Student: I have two sequences to work from. The target is a homing endonuclease LAGLIDADG domain-containing protein from marine sediment metagenome, possibly one domain of it: MVNNDYIRGYFDAHGYIYSTKRPSGALRWRIIFQDQDRSQIGRAHTFLTDEGYHPGIYPRKDKGLLFGPRNVQKIIITRQAELKRFIKEIGTERPEMQERFSQFLIDKGVAVV
The binder is a 76-residue minibinder, and this is its starting sequence: DSEYYEAAKKIAERVFEKYRHVPGVSFQTIKDIAADAIEDYFLANIPERPTPETQARLQKIYAAADKRLEELHRRA
How does it sit on the target?

Tutor: Mostly through its second helix and the loop after it. Early in helix 2, Gln28, Lys31, Asp32 and Ala35 meet the target's loop at Pro23 and Ser24, with Asp32 hydrogen-bonding to Ser24. Further along, Asp36, Glu39 and Asp40 form salt bridges with the target's arginines: Arg22, Arg28 and Arg30. Leu43 lies against the target's Tyr18 and Ala44 against its Tyr58. In the loop, the backbones of Ile46 and Pro47 hydrogen-bond to the target's Lys74 and Gln34, while Arg49 and Pro50 cover Tyr16. Structures and outcomes here are all computed; the binding effects may be plausible, but they are predictions, not measurements. I'll call the best design so far the template.

Student: Take a mutant with Lys31Ala, Glu48Gly and Tyr62Gln. Does it strengthen the binding of the binder to the target?

Tutor: No, predicted binding gets much weaker, so the template stays. Ala31 still touches the target's Pro23, but with a far shorter side chain. Gly48 gains a backbone hydrogen bond to Gln34, and Gln62 loses a faint contact with Thr20 and Lys21. The trimmed lysine may be the main loss, though this mutant can't isolate it.

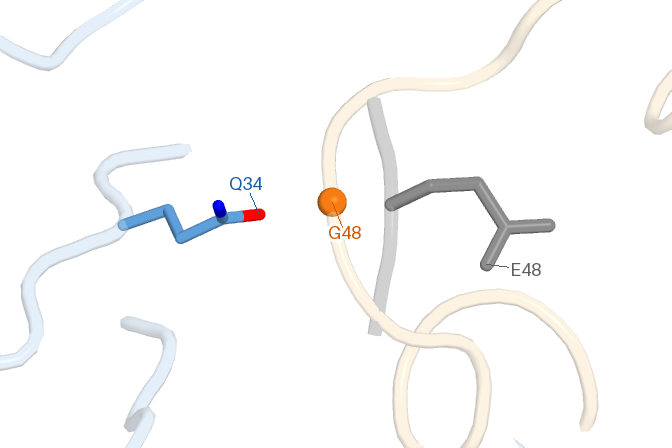
Glu48Gly beside the target's Gln34, with the old side chain in gray, the new residue in orange and the target in blue. The close-ups each come from a single predicted structure, whose polar contacts are dashed; the text goes by what most predictions agree on, which may be fewer bonds.

Student: Which direction does binding move with Glu48Gly plus Arg57Leu?

Tutor: Downward, by prediction, and the template is unchanged. Arg57, in helix 3, has no lasting target contact, whereas Leu57 reaches the target's Leu66. Tyr4 also meets Leu66, and Ile46 meets Phe67. Gly48 still only grazes the target. These added greasy contacts would suggest a gain, so the contacts don't explain the result.

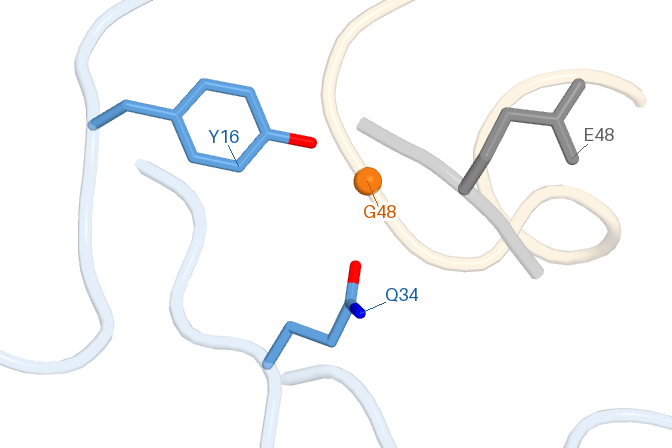
Glu48Gly near the target's Tyr16 and Gln34.

Student: Following Glu48Gly and Arg49Glu, how does the binder compare with the template?

Tutor: It is predicted to bind worse, so the template holds. Arg49 lies on the target's Tyr16 with a like charge, Arg94, nearby. Glu49 keeps Tyr16 and gains a salt bridge with Arg100, but now sits near the acidic Glu96. Gly48 forms backbone hydrogen bonds to Tyr16 and Gln34, while Pro47 loses its own to Gln34. Swapping the charge may simply trade one repulsion for another.

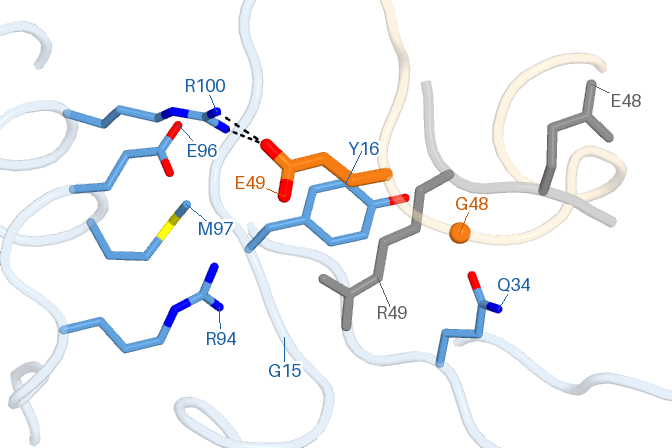
Arg49Glu and Glu48Gly, with the target's Tyr16, Gln34, Arg94, Glu96 and Arg100 among the residues drawn.

Student: Gln28Leu, Glu39Ala and Ala44Ile, all in helix 2: keep or toss, binding-wise?

Tutor: Toss; the prediction is much worse binding. In the template, Gln28 touches the target's Ser24, Glu39 holds Thr20 and Arg30, and Ala44 touches Tyr58. The mutant can't be placed reliably on the target, so its new contacts can't be read. Losing Glu39's charge opposite Arg30 may contribute, but nothing here separates the three.

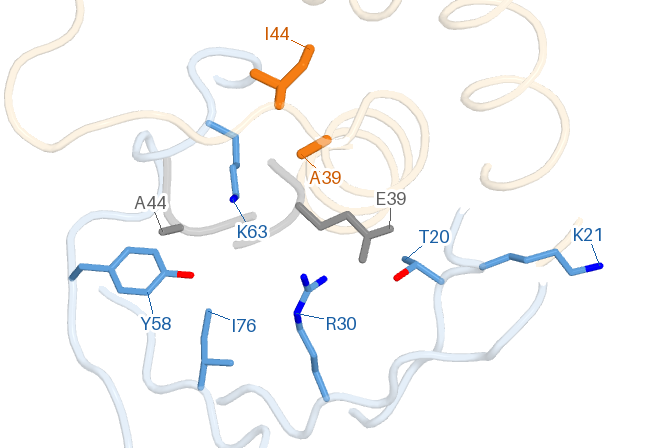
Glu39Ala and Ala44Ile, with the target's Thr20, Arg30, Tyr58 and Ile76 among the residues drawn.

Student: Does combining Ala44Ile, Arg49Glu and Gln55Ala strengthen binding?

Tutor: No, binding is predicted to get weaker, and the template stands. Ile44 still rests on the target's Tyr58. Glu49 keeps Tyr16 and pairs with Arg100. Ala55 keeps a slight touch on Tyr18 but loses the one on Ser19. That small loss hardly accounts for the drop.

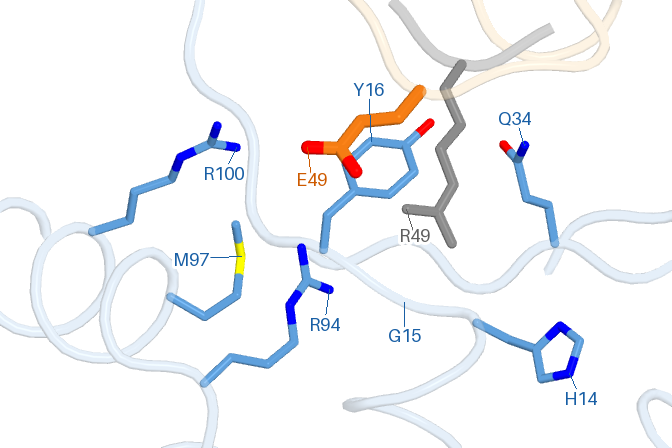
Arg49Glu, with the target's Tyr16, Arg94 and Arg100 among the residues drawn.

Student: Which direction does binding move with Asp32Glu and Glu48Asp, two swaps that keep the charge?

Tutor: Sharply downward in the prediction; the template remains. Asp32 touches the target's Arg22 and Ser24 and hydrogen-bonds to both the backbone and side chain of Ser24. Glu32 keeps only the backbone one, and neighbouring Gln28 and Lys31 lose their contacts too. Asp48 behaves much like Glu48. The longer side chain at 32 may fit this tight spot poorly.

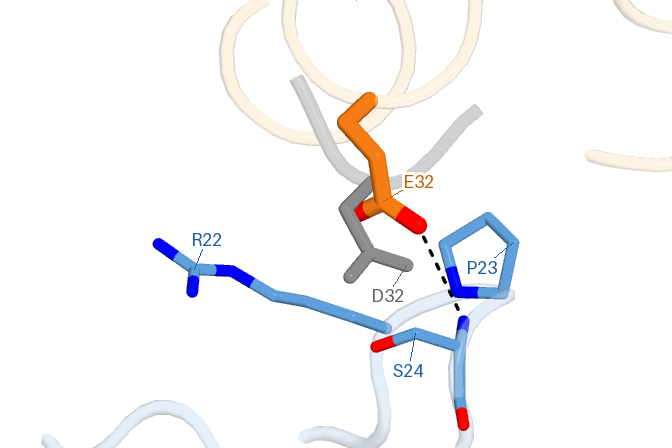
Asp32Glu at the target's Arg22, Pro23 and Ser24.

Student: Following Glu39Asp, Glu48Asn and Arg49His, how does the binder compare with the template?

Tutor: It is expected to bind worse, so no change. Asp39 keeps the hydrogen bond to the target's Thr20 and has salt bridges with Arg28 and Arg30, but no longer lies against Arg30. Asn48 is as marginal as Glu48. His49 covers Tyr16 and Gln34, yet Pro47 loses its backbone hydrogen bond to Gln34. That lost bond may matter, but the cause stays open.

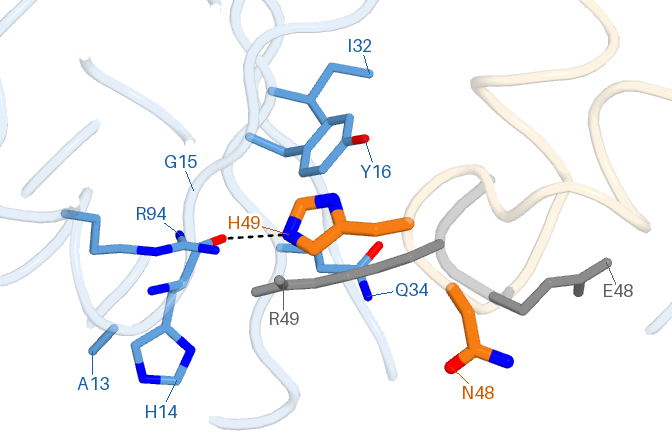
Arg49His and Glu48Asn, with the target's Tyr16, Ile32, Gln34 and Arg94 among the residues drawn.

Student: Ala35Asn with Asp36Tyr: keep or toss?

Tutor: Toss; predicted binding worsens greatly. Asp36 has salt bridges with the target's Arg22 and Arg28. Tyr36 still lies on Arg28 but can't pair with it by charge, and Asn35 keeps only a light touch on Pro23. Gln28, Lys31 and Asp32 lose contacts nearby, while Ile11 and Tyr41 gain some at Leu65 and Phe67. Losing a negative charge between two arginines is a likely reason.

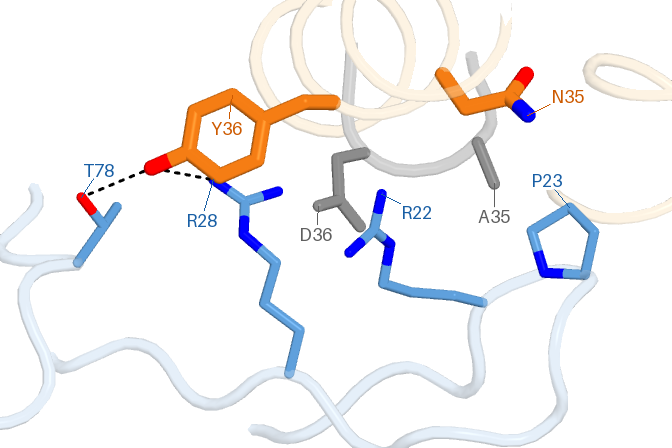
Asp36Tyr and Ala35Asn, with the target's Arg22, Pro23 and Arg28 among the residues drawn.

Student: Does a mutant with Asp40Ala, Ala44Phe and Leu58Ile strengthen binding?

Tutor: No, it is predicted to bind far more weakly, and the template carries on. Asp40 has salt bridges with the target's Arg28 and Arg30; Ala40 just brushes Arg30, and Leu43 loses its contact there. Phe44 adds Ile76 to Tyr58, and Ile58 loses a faint touch on Thr20. The missing acid probably costs more than the phenylalanine adds, though the three changes come together.

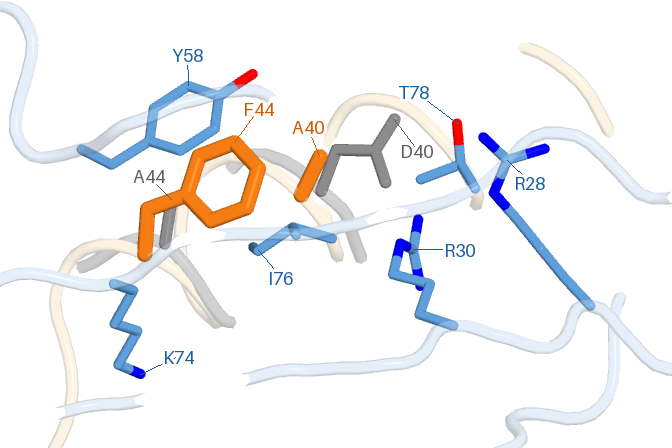
Ala44Phe and Asp40Ala, with the target's Arg28, Arg30, Tyr58 and Ile76 among the residues drawn.

Student: Which direction does binding move with Glu39Ala and Tyr41Trp?

Tutor: Upward, by prediction, so this mutant becomes the template. Ala39 gives up the salt bridge with the target's Arg30 and keeps only Thr20. Tyr41 has no lasting target contact, but Trp41 lies on Leu65 and Phe67, and its side chain hydrogen-bonds to the backbone of Leu65. Asn45 now meets Leu66 as well. A large aromatic suits this greasy loop, which may outweigh the lost charge pair.

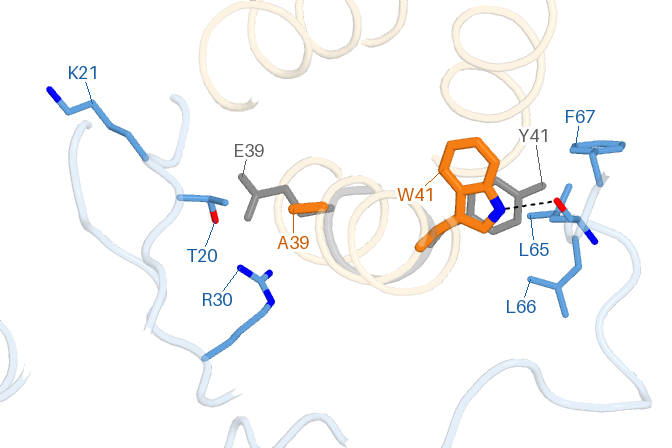
Glu39Ala and Tyr41Trp, with the target's Thr20, Arg30, Leu65 and Phe67 among the residues drawn.

Student: On that new template, following Asp32Glu, Ala39Thr and Arg49Met, how does the binder compare?

Tutor: It is predicted to bind far worse, so the Trp41 template stays. Glu32 keeps its hydrogen bonds to the target's Ser24 and touches Pro23, but Gln28 and Lys31 lose their contacts, as in the earlier Asp32Glu mutant. Thr39 adds Arg30, and Met49 spreads over Tyr16, Ile32 and Gln34. Glu32's extra length may crowd its neighbours; the gains elsewhere leave the size of the drop unexplained.

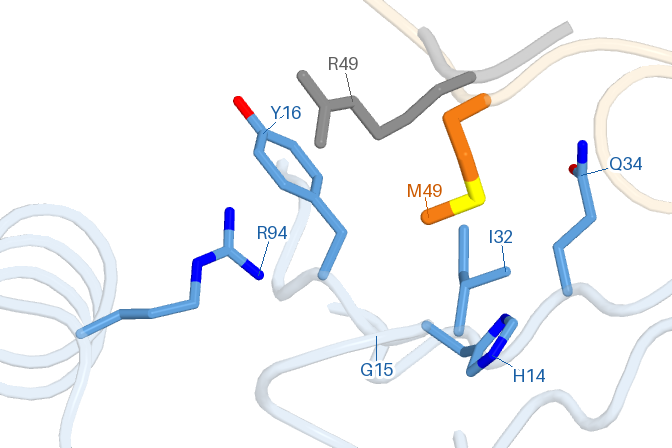
Arg49Met, with the target's Tyr16, Ile32, Gln34 and Arg94 among the residues drawn.

Student: Lys31Ala again, now with Arg49Glu: keep or toss?

Tutor: Toss; binding is predicted to fall steeply. The template's Lys31 covers the target's Pro23, and Arg49 covers Tyr16 close to Arg94. The mutant has no dependable placement, so the contacts can't say which change hurts. Losing Lys31's long side chain is again a suspect.

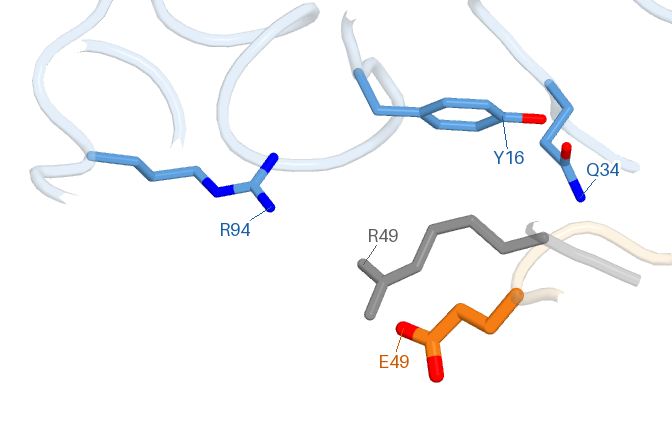
Arg49Glu laid onto the earlier design's pose, near the target's Tyr16, Gln34 and Arg94.

Student: Does Asp36Tyr with Asn45Pro strengthen binding?

Tutor: No, it is predicted to be much weaker, and the template stays. Asp36 has salt bridges with the target's Arg22 and Arg28 plus a backbone hydrogen bond to Arg30. Asn45 touches Leu66 and has a backbone hydrogen bond to Arg70. The mutant's position is too uncertain to interpret. Tyrosine removes the charge those arginines favour, and proline can't donate a backbone hydrogen bond, so either could hurt.

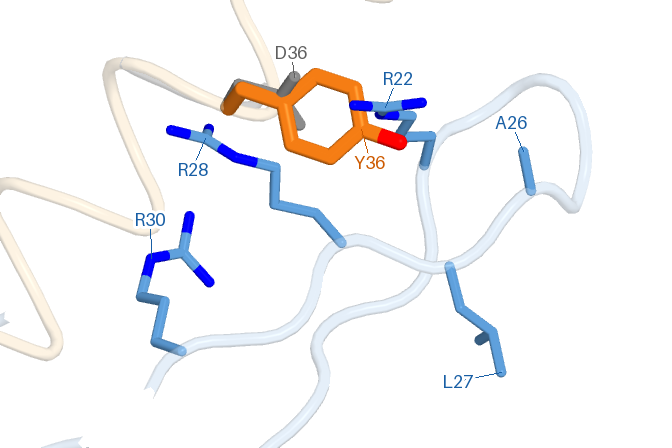
Asp36Tyr laid onto the earlier design's pose, with the target's Arg22, Arg28 and Arg30 among the residues drawn.

Student: Which direction does binding move with Gln28Leu, Ala44Ile and Arg49Glu?

Tutor: Upward, in the prediction, and this mutant is the new template. Leu28 touches the target's Pro23 as well as Ser24, and Ile44 adds Ile76 to Tyr58. Glu49 keeps Tyr16 and forms a salt bridge with Arg94, despite the like charge of Glu96 nearby. Greasier side chains suit Pro23 and Ile76, but credit can't be divided. Leu28, Ala39 and Ile44 fared badly together earlier, without Trp41 and Glu49, so context appears to matter.

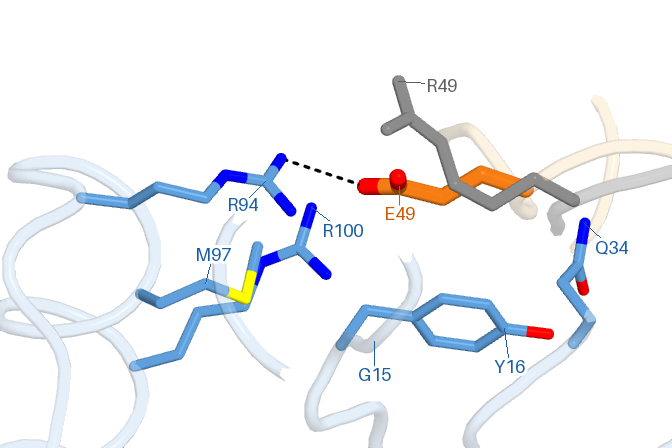
Arg49Glu, with the target's Tyr16, Gln34, Arg94 and Arg100 among the residues drawn.

Student: Following Glu48Gly and Gln55Ala, how does the binder compare with this template?

Tutor: It is predicted to bind comparably, so the template is kept. Gly48 gains a backbone hydrogen bond to the target's Gln34, and Glu49 a salt bridge with Arg100. Against that, Ala55 loses hydrogen bonds to Tyr18 and Ser19, and Leu58 loses Thr20. Gains and losses may roughly cancel.

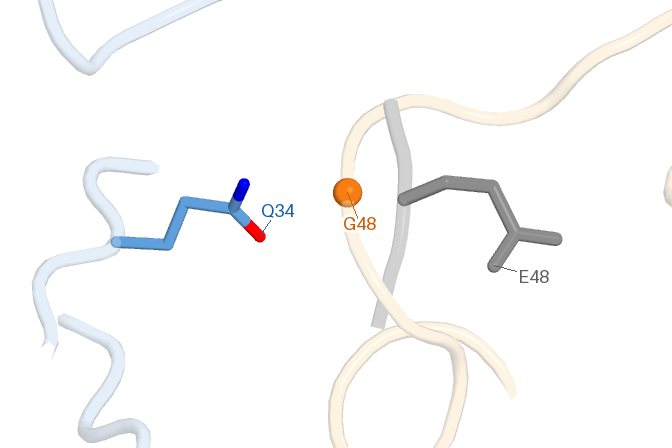
Glu48Gly beside the target's Gln34.

Student: Ile44Tyr and Asn45Ile: keep or toss?

Tutor: Toss; predicted binding worsens. Ile44 touches the target's Tyr58 and Ile76; Tyr44 keeps Tyr58 but swaps Ile76 for Pro59. Ile45 rests more firmly on Leu66 and Phe67, and Pro47 gains Pro69. The bulkier, more polar tyrosine may be a poorer match for Ile76, though the pair isn't separated.

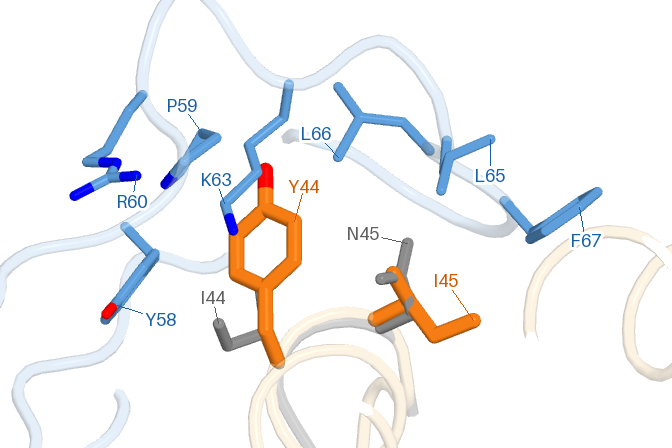
Ile44Tyr and Asn45Ile, with the target's Tyr58, Pro59, Leu66 and Phe67 among the residues drawn.

Student: Does Glu48Gly with Tyr62Gln strengthen binding?

Tutor: No, predicted binding stays about the same, and the template is unchanged. Gly48 again gains the backbone hydrogen bond to the target's Gln34, and Glu49 pairs with Arg100. Gln62 loses a faint touch on Thr20 and Lys21, and Leu58 loses Thr20. This pair accompanied Lys31Ala in the first mutant, so its near neutrality here adds to the suspicion about Lys31, albeit on a different template.

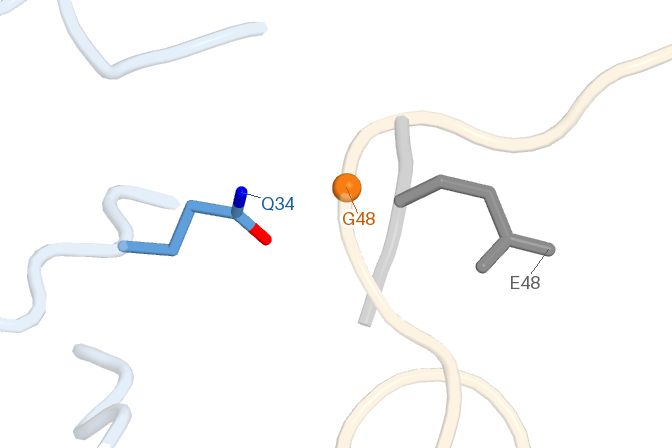
Glu48Gly near the target's Gln34.

Student: Which direction does binding move with Tyr4Met, Lys31Ala and Gln55Ala?

Tutor: Steeply downward, by prediction; the template stays. Tyr4 only skims the target's Phe67, Lys31 covers Pro23, and Gln55 hydrogen-bonds to Tyr18 and Ser19. The mutant can't be placed with confidence, so no new contacts explain the fall. Gln55Ala was tolerated beside Glu48Gly, which leaves Lys31Ala or Tyr4Met as likelier causes.

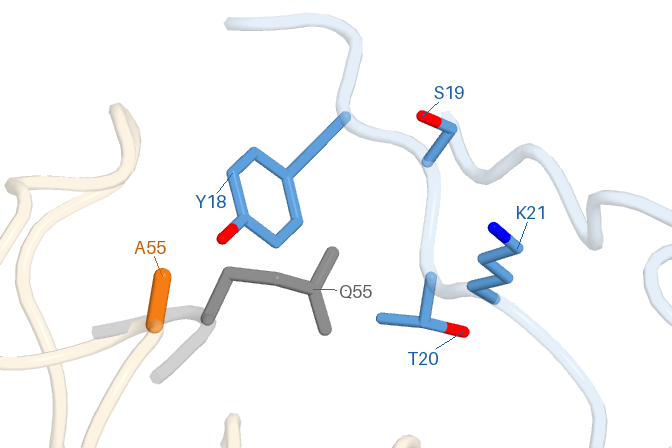
Gln55Ala laid onto the earlier design's pose, near the target's Tyr18, Ser19, Thr20 and Lys21.

Student: So which design ends up best overall?

Tutor: The template carrying Gln28Leu, Glu39Ala, Tyr41Trp, Ala44Ile and Arg49Glu. It is predicted to bind far better than the starting design, with a confidently modelled interface. Its sequence is: DSEYYEAAKKIAERVFEKYRHVPGVSFLTIKDIAADAIADWFLINIPEEPTPETQARLQKIYAAADKRLEELHRRA

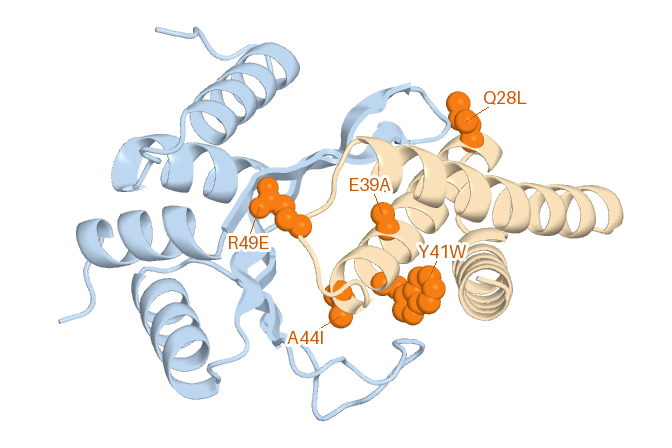
The whole final complex, with the target in pale blue, the binder in pale orange and the side chains that differ from the start as orange spheres.

Student: What does this target want from a binder, then?

Tutor: The predictions favour a helix that matches each patch in turn. At the target's Pro23 and Ser24, they favour keeping Lys31 and a short Asp32: every mutant with Lys31Ala or Asp32Glu fell far, though always in company. Leucine at 28 works in the final design. Facing Arg22, Arg28 and Arg30, keep acids at 36 and 40; both Asp36Tyr mutants and the one Asp40Ala mutant did badly. Position 39 can be a small alanine, at least alongside Trp41.

Against the greasy loop of Leu65, Leu66 and Phe67, a large aromatic at 41 looks useful. At 44, beside Tyr58 and Ile76, isoleucine fits the best design, while the phenylalanine and tyrosine mutants fell. Position 49 depends on context: glutamate can pair with Arg94 or Arg100, but it appears in losing mutants as well as the best one. Positions 48 and 55 look forgiving on the final template, at least for glycine and alanine. Above all, avoid removing the acids that face the arginines, lengthening Asp32 or trimming Lys31.